# Shaping a nanobody against the thioredoxin-like protein CITRX

The target is CITRX, a chloroplast thioredoxin-like protein from the grass family. The site is a mostly helical surface where hydrophobic side chains lie among charged ones. All structures and binding effects here come from computation, not measurement.

Target sequence: MRSRRRPAVRRNAAETYVPGSGKYIAPDYLVKKVSARELEELVRGERKVPLIVDFYATWCGPCVLMAQDVETLAVEYEDSALFVKVDTDEEYEFARDMQVRGLPTLYFFSPDQGKDAVRTEGLIPIEMVRNIIENEL

Starting nanobody: QVQLVESGGGLVQAGGSLRLSCAASGSTSDIYLSGWYRQAPGKERELVAAILPSFGVTYYADSVKGRFTISRDNAKNTVYLQMNSLKPEDTAVYYCAARELGASSSYWGQGTQVTVSS

Computed backbone of the complex, before any changes:
């Protein structure tokens, strides 16, 4: 008796394959959705690691691709960076206040509160995200 | 409650600079958005610059971009407006305002006069 099932056919179209781990993971496996208030608490709080924020909308095709890469990075950096996401339809006024005009928008916060955030707009390569985390925070 | 006190206004020649300060006291950890508004005689109050102090994200009216800089010192609960290359049309009473997340109304200072002579 042999195992097994076609791994590619699940509602798991939303799941992300993580090559280094050999796993498929759910879209919110490590990257949790937060409110504007929760995000403010994270940014103000003492952290020893960078915080990466994915501003997205569920109707946004490029956001789906970015979210897959962000979950991959969340696994890769599990002990060395914190990743969260904000639904811009649920937090419309906050997203506007944060100058989120195009989607996806990423914000990168250093654990050093004296450093300015880094911001990117639009879908960017996973290597660019990795480079920002390692060299600019 | 939050109380706001502006300072730093005065008379300056065109091309000069001023730095306005807005010191906040009270429940200052509740401040989500701070800003500077101005009102010239006979005109409506207009937003000049704003900042989300926790995030450092800023906004500027087109008329002041490149000349004015808003900043914060969270340790002192103070927001600054550095005004460079001042013009006579910048003459106004400048008001500091602050708002809590989700609030419908803002706290306001009493205003500080800025007068730019030609």
């Amino acid at each position: 008796m042999r195992s097994r099932r076609r791994p590619a056919v699940r509602r798991n179209a939303a799941e992300t394959y993580v090559p280094g781990s050999g796993k498929y993971i759910a879209p919110d496996y490590l990257v949790k959705k937060v409110s504007a208030r929760e995000l403010e608490e994270l940014v103000r709080g003492e952290r020893k690691v960078p915080l990466i924020v994915d501003f997205y909308a569920t109707w946004c095709g490029p956001c789906v691709l970015m979210a897959q890469d962000v979950e991959t990075l969340a696994v890769e950096y599990e002990d060395s960076a914190l990743f969260v996401k904000v639904d811009t339809d649920e937090e419309y006024e906050f997203a506007r206040d944060m100058q989120v005009r195009g989607l996806p928008t990423l914000y990168f916060f250093s654990p050093d509160q004296g450093k300015d955030a880094v911001r990117t707009e639009g879908l960017i390569p996973i290597e660019m995200v990795r480079n920002i985390i390692e060299n600019e925070l | 409650q939050v109380q706001l006190v502006e300072s730093g206004g005065g008379l300056v020649q065109a091309g000069g600079s001023l730095r306005l300060s807005c010191a906040a006291s009270g429940s200052t950890s509740d401040i989500y958005l701070s800003g500077w508004y101005r009102q010239a005689p006979g005109k409506e109050r207009e937003l000049v610059a704003a900042i989300l102090p926790s995030f450092g994200v800023t906004y500027y009216a087109d008329s002041v971009k490149g000349r004015f800089t808003i900043s914060r010192d969270n340790a002192k609960n103070t927001v600054y407006l550095q005004m460079n290359s001042l013009k006579p049309e910048d003459t106004a009473v400048y008001y500091c305002a602050a708002r809590e997340l989700g609030a419908s109304s803002s706290y306001w200072g009493q205003g500080t006069q800025v007068t730019v002579s030609s």

Numbering is sequential along each chain. Each round makes replacements in the parent sequence, the best design so far.

## CDR1 and its neighboring loops

Round 1 pairs Y32I in CDR1 with L52Q in CDR2, and computed binding goes down sharply. In the parent sequence, Y32 rests against the target's F94 and D97 and hydrogen-bonds to D97, while L52 covers the target's D97 and M98. Isoleucine cannot make that bond and glutamine is more polar than leucine, but the variant cannot be placed reliably, so either explanation is tentative.

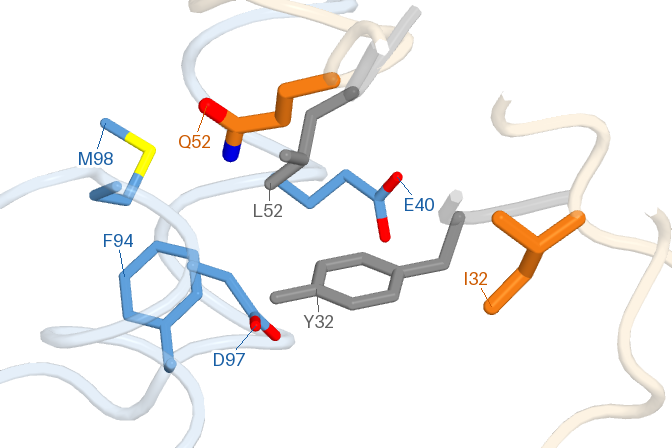
L52Q and Y32I overlaid on the parent's pose, with old side chains gray, new ones orange, and target residues E40, F94, D97 and M98 blue. The close-ups each come from a single predicted structure, whose polar contacts are dashed; a bond that most other predictions lack is treated as absent in the text.

Round 2, Y32S with S54I in CDR2, scores below the parent sequence. The small S32 keeps none of tyrosine's contacts. I54 leans on the target's R44 but gives up serine's hydrogen bonds to E40 and R44. Either loss could matter.

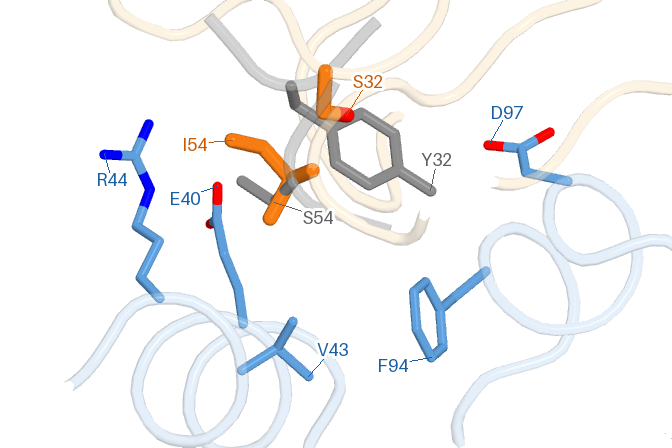
S54I and Y32S beside target residues E40, V43, R44, F94 and D97.

Round 3 combines S29D in CDR1 with E100S and A103R in CDR3, a set expected to hurt badly. Binder positions 29 and 31 lose their backbone hydrogen bonds to the target's R44. Position 100 has no stable contact either way, and R103 only grazes the target's E93. These shifts do not clearly explain so large a drop.

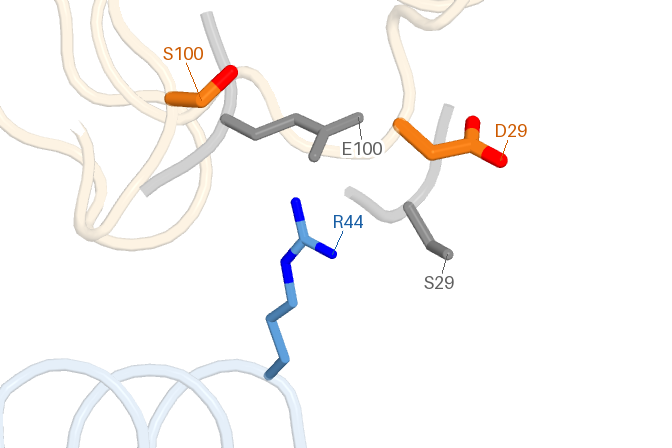
S29D and E100S, shown with target residue R44.

In round 4, I31V in CDR1 and T58I in CDR2 send computed binding far down. I31 had a backbone hydrogen bond to the target's R44, and T58 only brushed the target's Q99. The variant has no trustworthy pose, leaving the cause unclear.

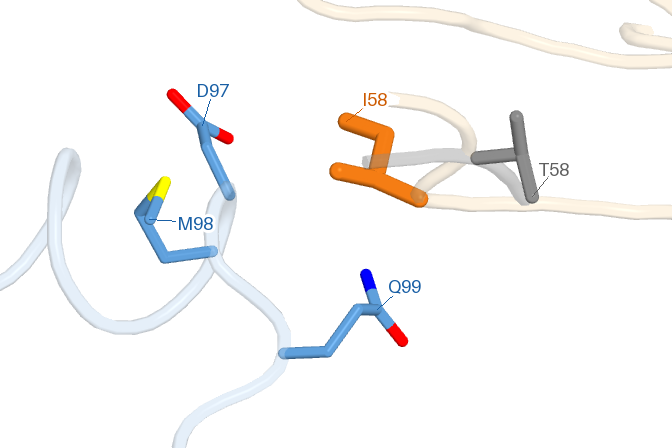
T58I overlaid on the parent's pose near target residues D97, M98 and Q99.

## Around the target's D97, M98 and Q99

Round 5 makes L33A in CDR1 and S104R in CDR3, and it scores above the starting design, becoming the parent sequence. Neither old residue held a lasting contact, and the new ones just skim the target's D97 and E93, respectively. The binder's R99 now settles against D97, while CDR1's backbone bonds to the target's R44 disappear. A smaller residue 33 may make room for R99, though the two replacements cannot be separated.

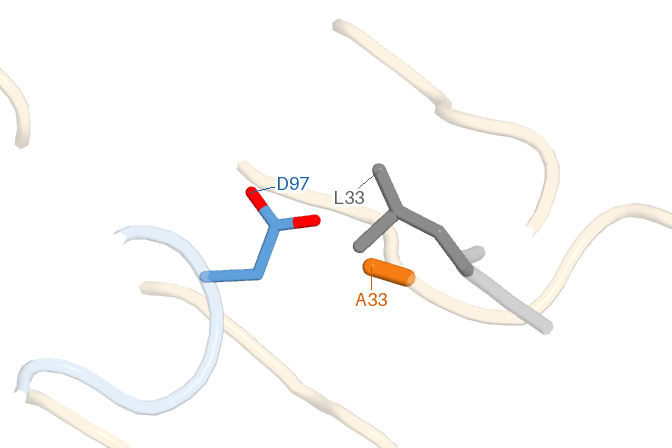
L33A beside target residue D97.

With S29D, Y59F in CDR2 and S105G in CDR3, computed binding goes up in round 6, and all three carry forward. Y59 lay against the target's Q99, and F59 reaches M98 too, as the binder's V57 lets go of it. Positions 29 and 105 have no stable contact before or after, so any contribution is probably indirect, perhaps through charge or loop shape.

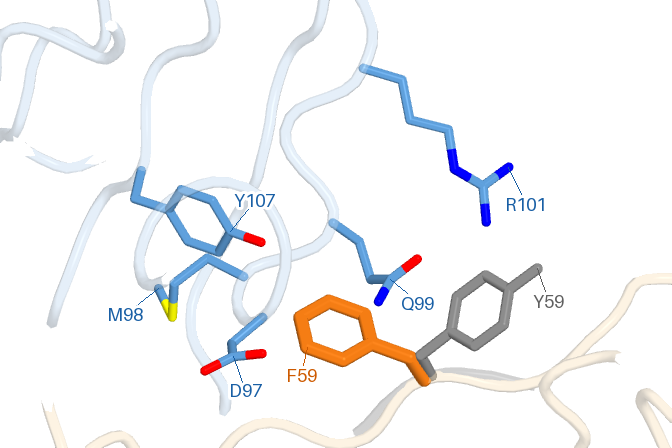
Y59F among target residues D97, M98, Q99, R101 and Y107.

Round 7 tries F55L and F59W in CDR2 with R99K in CDR3, and scores far below the parent sequence. F55 sat among the target's L39, E40, V43, F94, M98 and F109. Leucine misses L39 and F109, suggesting that it underfills this largely hydrophobic pocket. W59 also loses the target's M98, while K99 preserves the salt bridges to the target's E93 and D97.

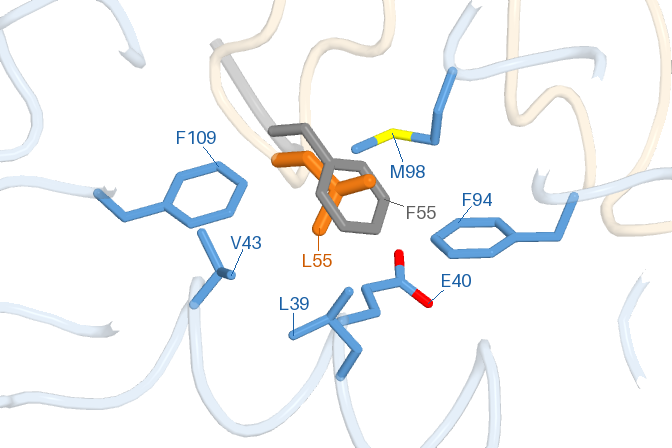
F55L among target residues L39, E40, V43, F94, M98 and F109.

F59L and the CDR3 replacement A103S, in round 8, are expected to hurt. L59 meets the target's M98 and Q99 as phenylalanine did, and position 103 still hardly reaches the target's E93. A flat ring may suit position 59 better, but the contacts do not show why.

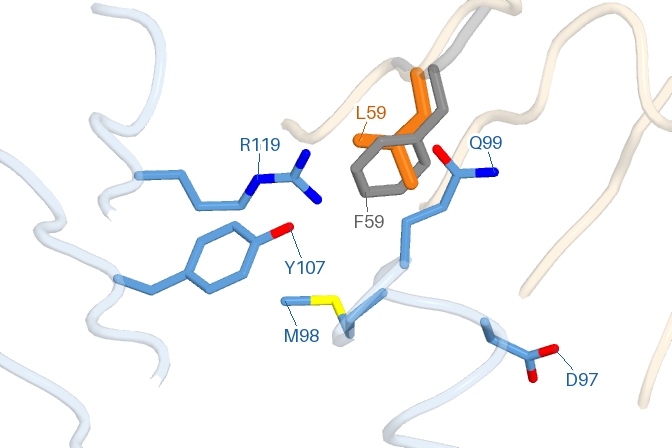
F59L near target residues D97, M98, Q99, Y107 and R119.

## The target's A36 to R44 helix and the adjoining surface

Round 9 brings F59Y and, in CDR3, L101F. Computed binding goes up, making this the parent sequence. L101 touched the target's A36 and R37, and the broader F101 extends to E40. The restored Y59 keeps the target's Q99 and hands M98 back to the binder's V57. The binder's D30 also gains a salt bridge to the target's R37, and its R99 presses against the target's E93. Fuller coverage of the helix plausibly helps, though neither replacement is tested alone.

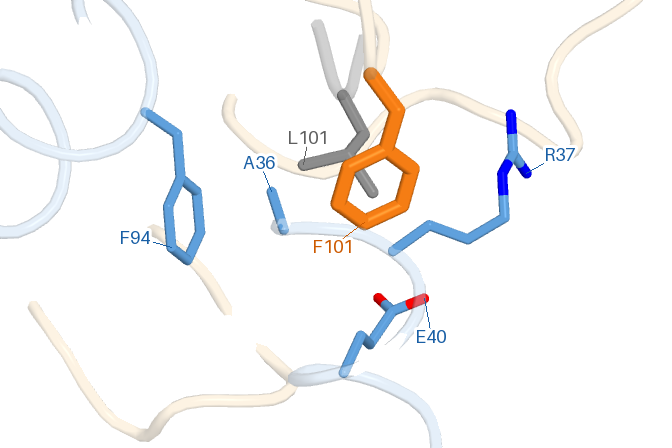
L101F beside target residues A36, R37, E40 and F94.

Round 10 joins Y32W to F55L and is expected to hurt considerably. W32 retains the packing and the hydrogen bond to the target's D97, but lacks the bond Y32 now makes to the backbone of the target's F94. L55 again falls short of the target's L39, and the binder's D30 loses its salt bridge. Even related side chains appear to fit less well here.

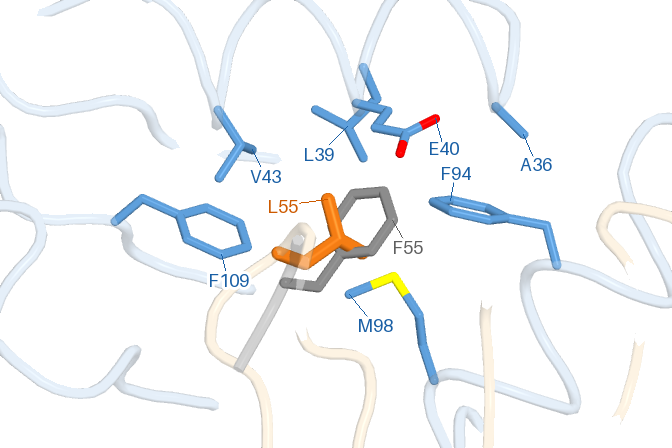
F55L with target residues including L39, V43, F94 and M98.

In round 11, V57M in CDR2 together with R99K scores below the parent sequence. M57 keeps the target's M98 and adds Y107. K99 holds the salt bridges, but stops packing against the target's E93 and sits near the target's positively charged R96. Arginine's broad, flat tip may suit this acidic patch better, although methionine could share the blame.

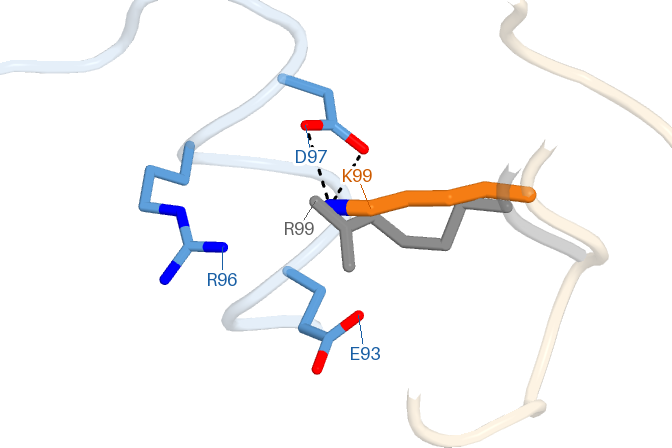
R99K beside target residues E93, R96 and D97.

S54N and F101L make up round 12, where computed binding goes down steeply. N54 still hydrogen-bonds to the target's E40 and touches R44, but no longer lies snugly against E40. L101 reaches the same target residues as F101. Closeness of fit may matter, but the contacts change too little to explain the size of the drop.

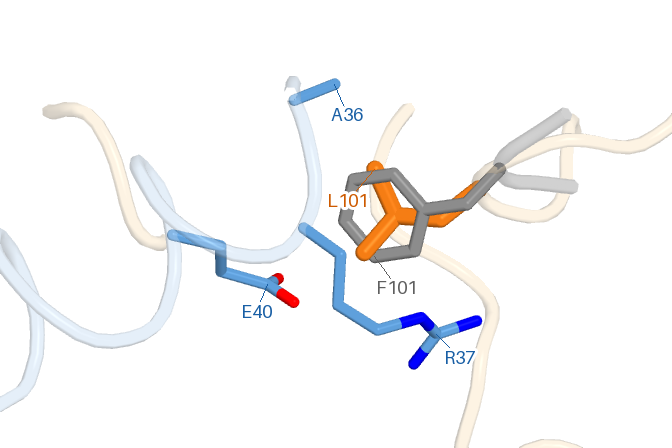
F101L next to target residues A36, R37 and E40.

## The loops around the target's F94 and R37

Round 13, Y32W with F101K, scores far below the parent sequence. No dependable pose emerges, so the reasons are inferred. Tryptophan lacks the hydroxyl that Y32 offers the target's F94 and D97, and lysine would put a positive charge where F101 lay against the target's R37.

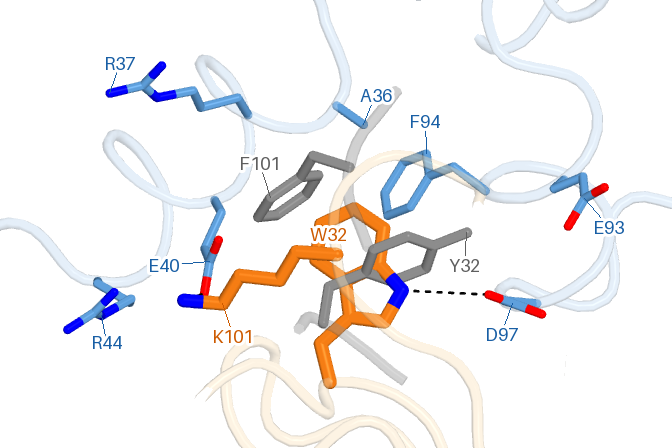
Y32W and F101K with target residues including R37, E40, F94 and D97.

Computed binding goes down with F55L and F101Y in round 14. Y101 keeps the ring's contacts and adds a hydrogen bond to the target's E40, while L55 loses the target's L39 and E40. The drop is milder than in the other F55L rounds, so tyrosine may be tolerated at 101, but the accompanying replacements differ.

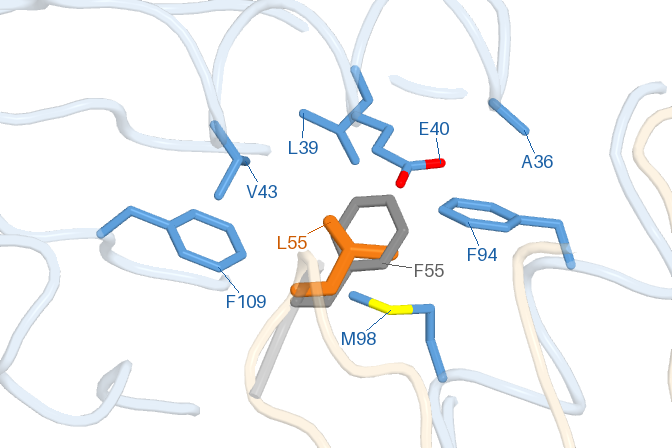
F55L amid target residues including L39, E40, V43, F94 and M98.

Round 15 combines D30N and Y32D in CDR1 with L52F in CDR2, and is expected to hurt severely. The variant cannot be positioned with confidence, but chemistry suggests reasons. N30 lacks the charge that paired with the target's R37, D32 would face the like-charged target D97, and F52 may crowd the spot leucine occupied on D97 and M98.

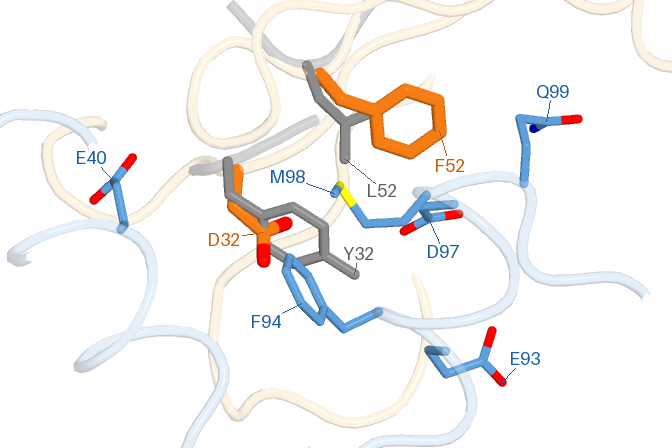
Y32D and L52F overlaid on the parent's pose, with target residues including E93, F94, D97 and M98.

## The whole interface

The best design comes from round 9 and carries S29D, L33A, L101F, S104R and S105G. It scores far above the start, with a confidently predicted interface.

Final nanobody: QVQLVESGGGLVQAGGSLRLSCAASGSTDDIYASGWYRQAPGKERELVAAILPSFGVTYYADSVKGRFTISRDNAKNTVYLQMNSLKPEDTAVYYCAAREFGARGSYWGQGTQVTVSS

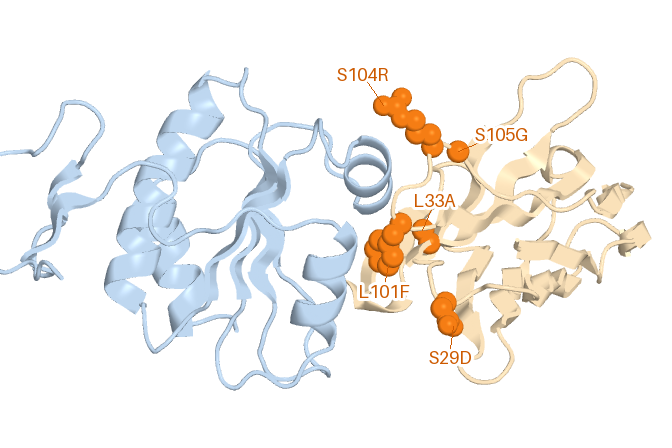
The final complex, with the target pale blue, the binder pale orange, and side chains that differ from the start as orange spheres.

Because replacements always came in groups, each position's role is an inference. The predictions favor three aromatic anchors on the binder: F55 in the target pocket around L39, V43, F94 and M98; Y32 hydrogen-bonded to the target's D97 and F94 backbone; and F101 across the target's A36, R37 and E40. The binder's hydrophobic L52 and V57, with tyrosine or phenylalanine at 59, cover the target's D97 to Q99.

Around that core, they favor matched polar partners: arginine at 99 for the target's E93 and D97, aspartate at 30 for its R37, and a small serine at 54 for its E40. They argue against shrinking F55, replacing Y32, enlarging S54, or placing like charges opposite the target's R37 and D97.